# Designing a minibinder for an archaeal SCP-2 family protein

The target is an SCP-2 sterol transfer family protein from Candidatus Lokiarchaeota archaeon.

Target sequence: MVDAELIKQLIELRDKEKREAKDALTLFGIYKELVKDIEEVKEELDDMDEIIIQNNYTDADFKYWVKLGNGKFDVGQGEASDPSVIMNADTETWSGLGSGDIDATSAYMAGDLSIEGNLQDAMAYGEVLDLIRDFIEDLEE

Starting binder sequence: MRRLRRRWRRQFRYVRIKALDEARERIKGLPNAQEILREMQEEFDEIEERVDEVFDRLEELEEELEQ

Predicted starting complex, target first:
């Protein structure tokens, strides 16, 4: 059963007119709790080896990482040791990716989002995020 | 059926990004390169949508058989 407070926090972030870099940590912290209640995401996390995604802002002194797989989903501020994927973008691009206004493939092809490292791991990460977002959309009107 | 859809979608998107990368490198000298890439991406998106429709139909049939 998803905690009602988590849903409220998600709505507040979605309705925010301008997302900030620190909002990424808040959002992924919520994701960390939500995945415990999303059966399809738990299945995928159990089926994959752990991967480490490094997300960097090119226009701010802000970095965060996401670790997922081996049954776990975790997030933290800063730089991870030995990430398999490094993603770079500016605040506007990250905000649009988070809100769905910017398509990740389009941003990558345009050069607004750089993806370095293991592209298979990047696709796995994207699929997990899509599963989480699909669950959230099903909860909302 | 959900695991099969996820595995297919992941592999399809990997192939898509690799194909778009290759195309971008090969046509970067053309004046309309960006439009060509955008059209290719749209074609890939249409393929994904059509396959998702097949998976939707299969899930509907599974539900009918379980009832």

All structures and binding effects described here are predicted by computation, and none is measured.

## Contacts around target Tyr108, Met109 and Leu119

The predicted consequence of R3H+D21E+L37K for complex formation is a large loss against the starting design, which serves as the reference until bettered. In the reference, binder Arg3 forms a salt bridge with target Asp47, binder Asp21 hydrogen-bonds to target Tyr108, and binder Leu37 rests against target Met109. Lysine may suit that nonpolar neighbour poorly, but the design has no reliable pose to show it.

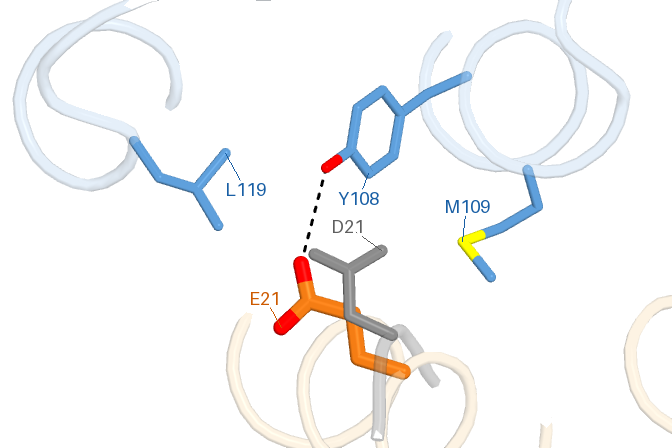
D21E beside target Tyr108, Met109 and Leu119, with the old side chain gray, the new one orange and target residues blue. In every panel, a dashed line is a polar contact in that particular model; some don't hold up in repeat predictions, and the text doesn't count them.

Y14M+L20W+Q34L is predicted to be a worse binder. Binder Tyr14 originally lies against target Leu119 and Gln120, while target Met109 meets binder Leu20 and is grazed by binder Gln34. The new contacts are uncertain, though the result suggests that nonpolar character alone is not enough.

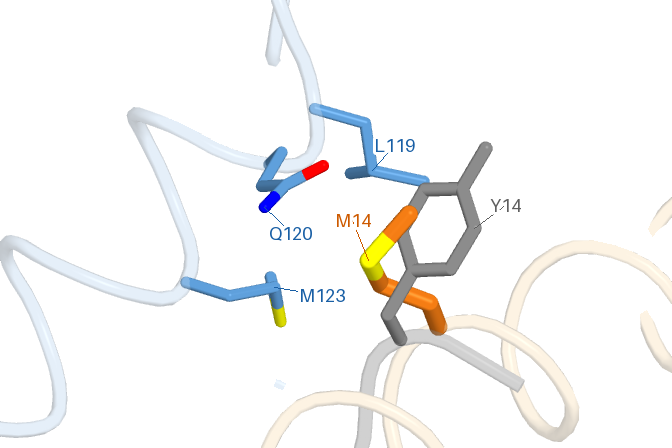
Y14M beside target Leu119, Gln120 and Met123.

R24M+Q34L makes the design bind far worse in the model. Binder Arg24 hydrogen-bonds to the backbone of target Tyr108 and Met109, which a methionine side chain cannot do. That is a plausible cause, although no clear pose emerges and Q34L is not tested alone.

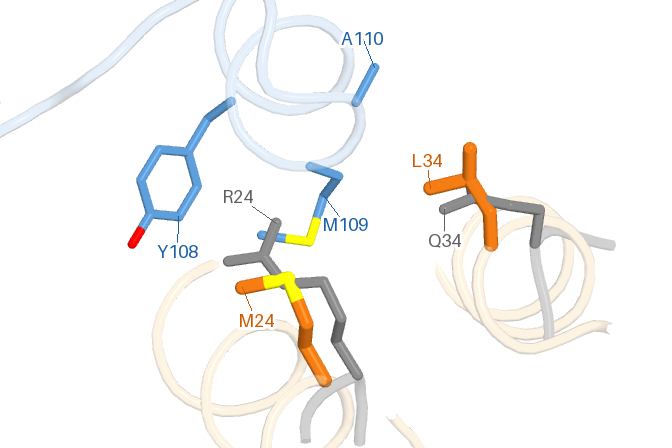
R24M+Q34L near target Tyr108, Met109 and Ala110.

## Along the binder's first helix

With R10D+R13E, binding is expected to fall sharply relative to the reference. Binder Arg10 and Arg13 pair with target Glu44 and Asp130, respectively. Reversing their charges probably turns attraction into repulsion, and the design finds no dependable placement.

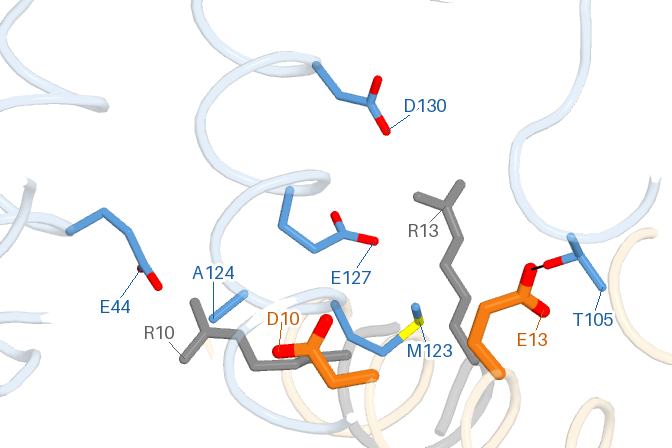
R10D+R13E among target Glu44, Met123, Glu127 and Asp130.

When R3G+R10K is introduced, the predicted complex is weaker and its geometry uncertain. Glycine removes the side chain that pairs with target Asp47 and may loosen the helix. Lysine keeps the charge of binder Arg10, but may fit differently among target Glu44, Met123 and Ala124.

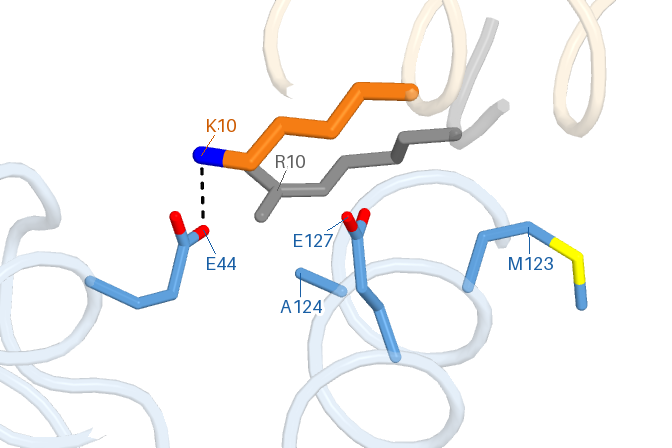
R10K near target Glu44, Met123, Ala124 and Glu127.

For Y14R+L37A, the computed effect on complex formation is a large loss. An aromatic ring beside target Leu119 becomes a charged group, and the side chain meeting target Met109 is shortened. Either could erode nonpolar packing, but the new contacts cannot be assigned.

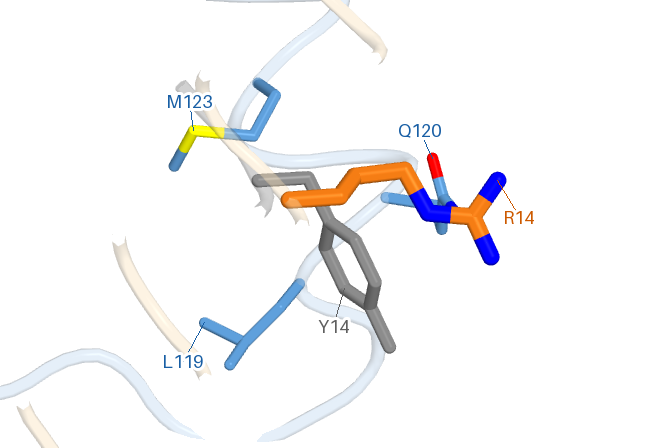
Y14R, laid onto the reference pose, beside target Leu119, Gln120 and Met123.

R2K+K18G is modelled as a poorer binder, with no settled pose. Binder Arg2 only grazes target Glu40 and Glu43, as binder Lys18 does target Leu119, so the contacts explain little. Glycine may destabilize the helix.

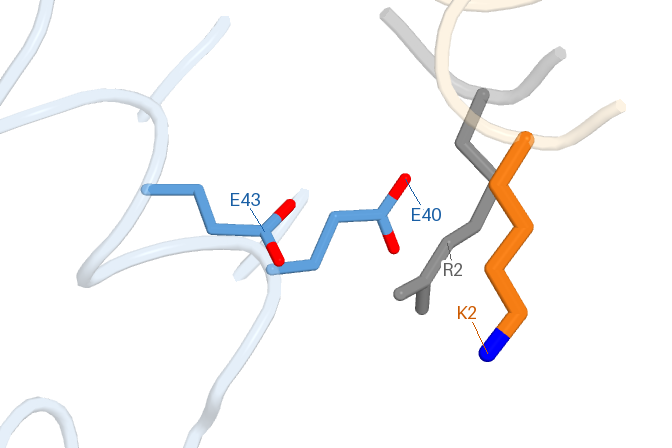
R2K beside target Glu40 and Glu43.

## The surfaces at target Thr105 and Gln120

Q41I+E53A leaves predicted binding about the same, and the reference stays. Binder Gln41 hydrogen-bonds to target Asp103 and Ser106 and touches Thr105, whereas isoleucine lies against target Thr105, Ser106 and Met109. Binder position 53 makes no lasting contact in either form. Elsewhere, binder Arg10 gains a salt bridge to target Glu127 and yields its contact with target Met123 to binder Arg13.

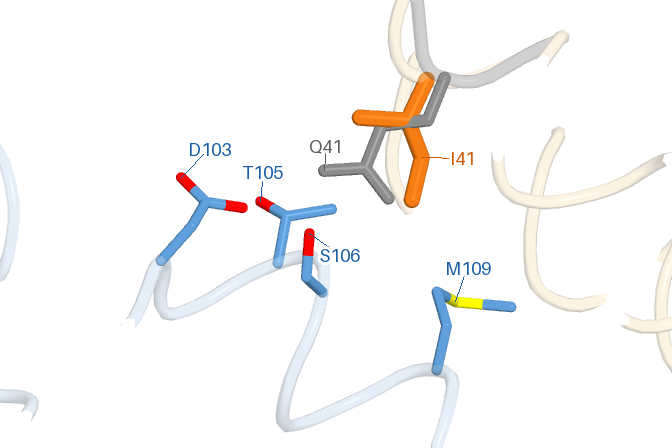
Q41I among target Asp103, Thr105, Ser106 and Met109.

With R3M+Y14F, binding is expected to decrease. Methionine cannot keep the salt bridge to target Asp47, and phenylalanine lacks the hydroxyl of the ring that meets target Leu119 and Gln120. The pose is unresolved, and the two effects cannot be separated.

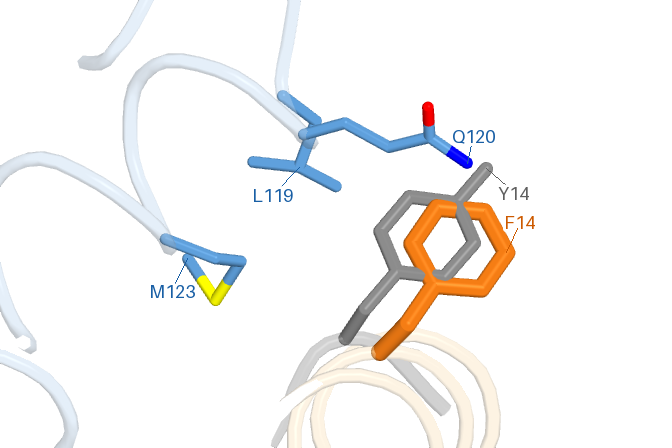
Y14F beside target Leu119, Gln120 and Met123.

When K18R+Q41I is introduced, the modelled complex is tighter, and this design becomes the reference. Binder Ile41 again trades hydrogen bonds for packing against target Thr105, Ser106 and Met109. Binder Arg18, like the lysine, only brushes target Leu119. Since Q41I+E53A is neutral, the accompanying substitution seems to matter, for reasons the contacts do not reveal.

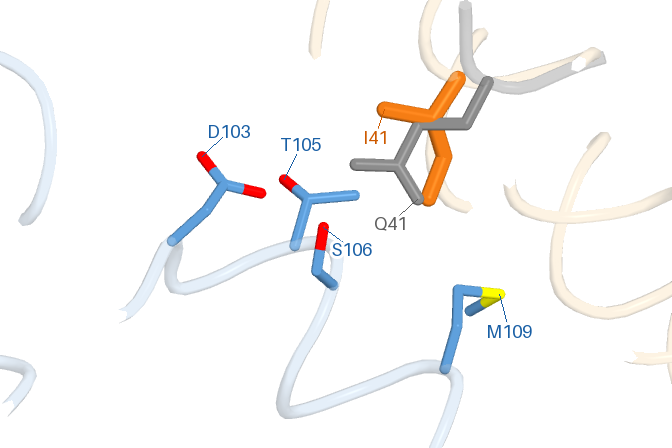
Q41I with target Asp103, Thr105, Ser106 and Met109.

## The target's acidic helix and its Met109 patch

The predicted consequence of R3Y+R6M+I41S is a large loss in complex formation, with no trustworthy pose. Binder Arg3 and Arg6 together form salt bridges to target Glu43, Glu44 and Asp47, which neutral replacements cannot maintain. Serine also offers target Thr105, Ser106 and Met109 less packing surface than isoleucine.

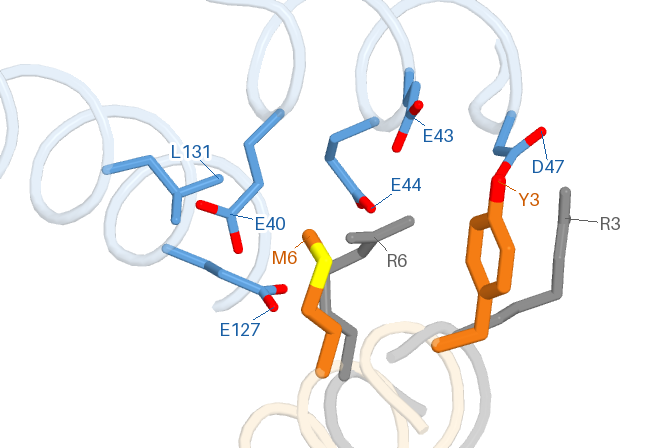
R3Y+R6M near target Glu40, Glu43, Glu44 and Asp47.

R2K+R24E is expected to be a far worse binder, and its placement is unclear. Binder Arg2 pairs with target Glu43 in this reference, and lysine preserves the charge. Glutamate at binder position 24 seems the likelier problem: like methionine earlier, it cannot donate hydrogen bonds to the backbone of target Tyr108 and Met109.

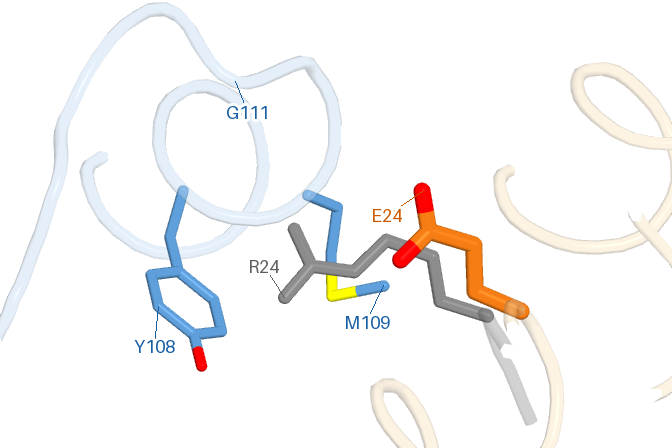
R24E beside target Tyr108, Met109 and Gly111.

R2Y+R3Q+I41L makes the design bind worse in the prediction. Binder Tyr2 still touches target Glu40, but binder positions 2 and 6 lose their salt bridges to target Glu43, and position 3 loses its bridge to target Asp47. Binder Leu41 meets target Thr105 and Ser106 but not Met109. Both charge pairing and packing may contribute.

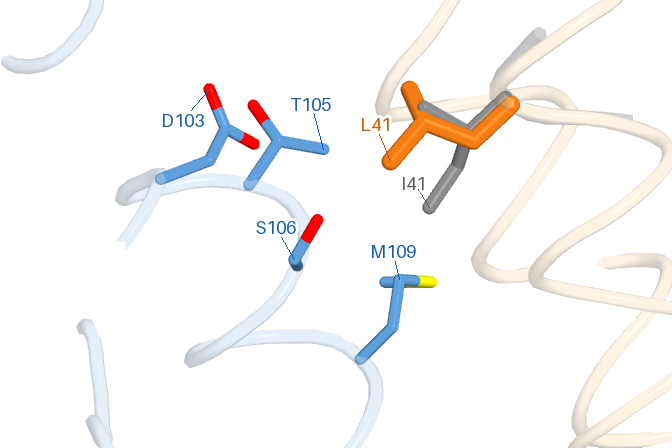
I41L among target Asp103, Thr105, Ser106 and Met109.

With R2Q+L20K, binding is expected to drop far below that of the reference. Glutamine removes the charge facing target Glu43, while lysine adds one where binder Leu20 meets nonpolar target Met109. Both look unfavorable, though no reliable pose supports the inference.

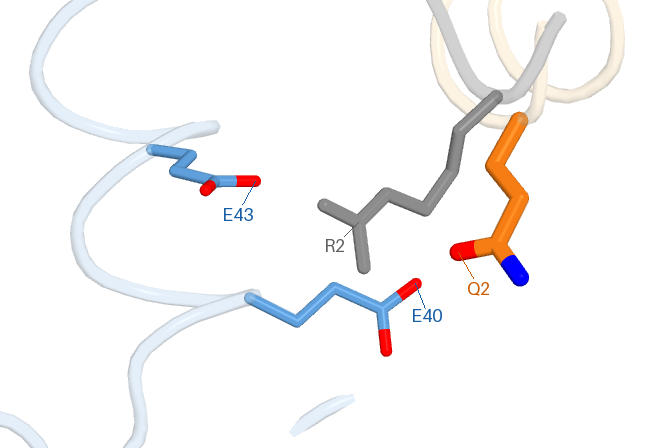
R2Q beside target Glu40 and Glu43.

## The middle of the interface

When R10I+I17M is introduced, the predicted complex is much tighter, and both substitutions enter the reference. Binder Ile10 gives up arginine's salt bridges to target Glu44 and Glu127 and nestles against target Met123, Ala124 and Glu127. Binder Met17 keeps isoleucine's contact with target Tyr108 and also reaches target Thr105 and Leu119. Meanwhile, binder Arg7 takes up salt bridges to target Glu44 and Asp47. The pair may succeed by extending nonpolar packing while a nearby arginine maintains the charge pairing.

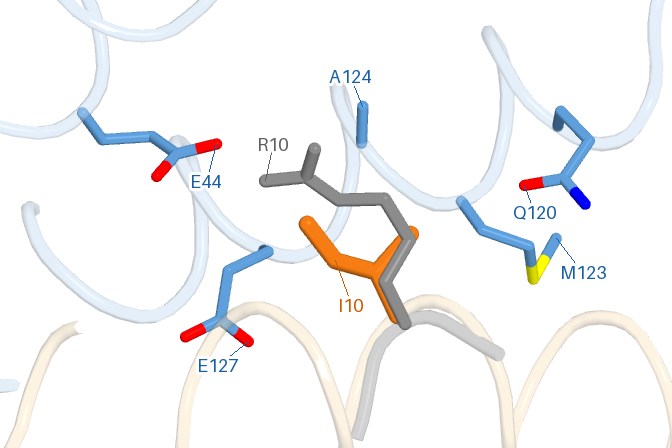
R10I among target Glu44, Gln120, Met123, Ala124 and Glu127.

## The flanks of the interface

For A19I+Q34L+R38F, the computed effect on complex formation is a gain, and the design becomes the reference. None of the replaced residues touches the target steadily. Binder Leu34 now meets target Met109 and Ala110, and binder Phe38 meets target Ser106, with which binder Ile41 regains contact. Binder Ile19 makes no steady contact. Broader packing by the second helix is the likely explanation, although Q34L also appears in two earlier losses and cannot be credited alone.

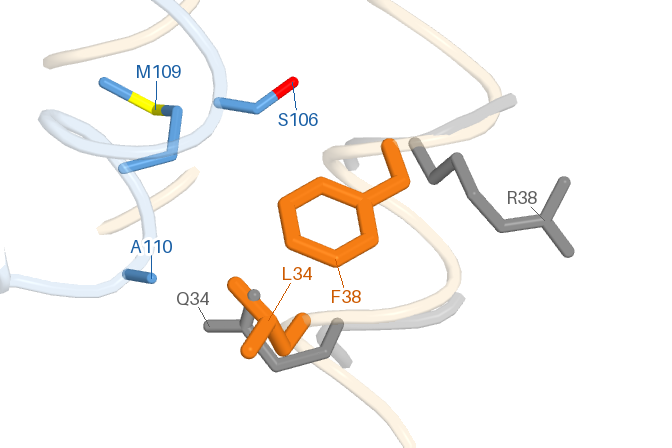
Q34L+R38F beside target Ser106, Met109 and Ala110.

R7S+R18P is predicted to be a much worse binder. Binder Ser7 loses the salt bridges to target Glu44 and Asp47, and binder Pro18 loses a glancing contact with target Leu119. Proline may also distort the helix, consistent with binder Met17 leaving target Leu119. Binder Arg6 also loses its packing against target Glu40 and its bridge to target Glu43.

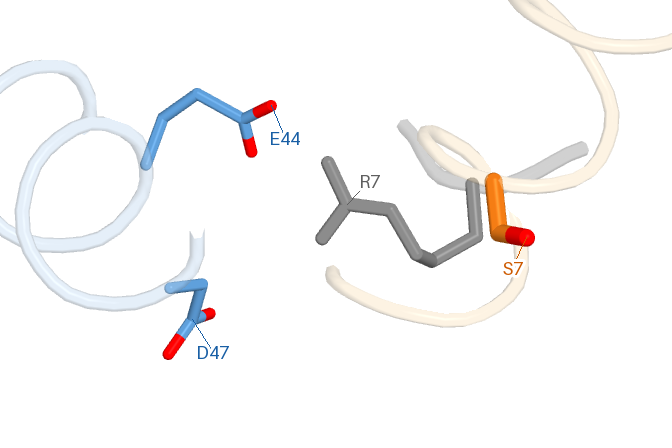
R7S beside target Glu44 and Asp47.

## The whole interface

The best design carries R10I+I17M+K18R+A19I+Q34L+R38F+Q41I. It is predicted to bind far better than the starting design, with a confidently modelled interface.

Final binder sequence: MRRLRRRWRIQFRYVRMRILDEARERIKGLPNALEILFEMIEEFDEIEERVDEVFDRLEELEEELEQ

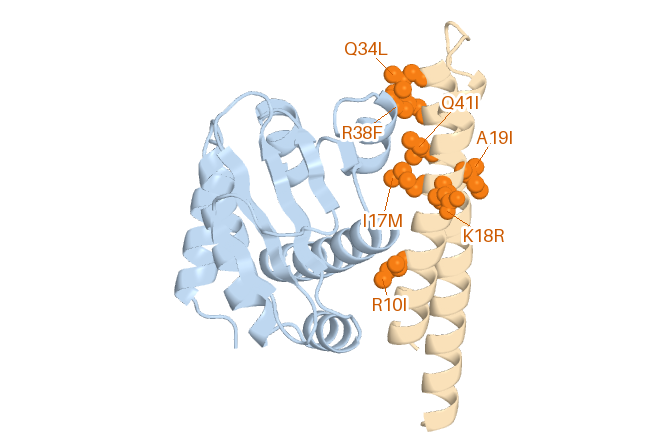
The final complex, with the target pale blue, the binder pale orange and side chains that differ from the start as orange spheres.

The predictions favor arginines at binder positions 2, 3, 6 and 7, facing the acidic stretch of target Glu40, Glu43, Glu44 and Asp47. Binder Arg9 and Arg13 extend this charge pairing to the patch formed by target Glu127 and Asp130. In the middle, uncharged packing is favored: binder Ile10 on target Met123 and Ala124, and binder Tyr14 and Met17 around target Leu119.

Target Met109 is best surrounded by nonpolar side chains, here binder Leu20, Leu34 and Leu37, with binder Phe38 and Ile41 covering nearby target Ser106. Binder Asp21 hydrogen-bonds to target Tyr108, and binder Arg24 to the backbone of target Tyr108 and Met109.

Because every design combines substitutions, these preferences remain inferences. The predictions argue against neutralizing the binder's N-terminal arginines, placing acids at positions 10 and 13, replacing Arg24 with a side chain that cannot donate hydrogen bonds, putting charge at positions 14, 20 or 37, and introducing glycine or proline into the first helix.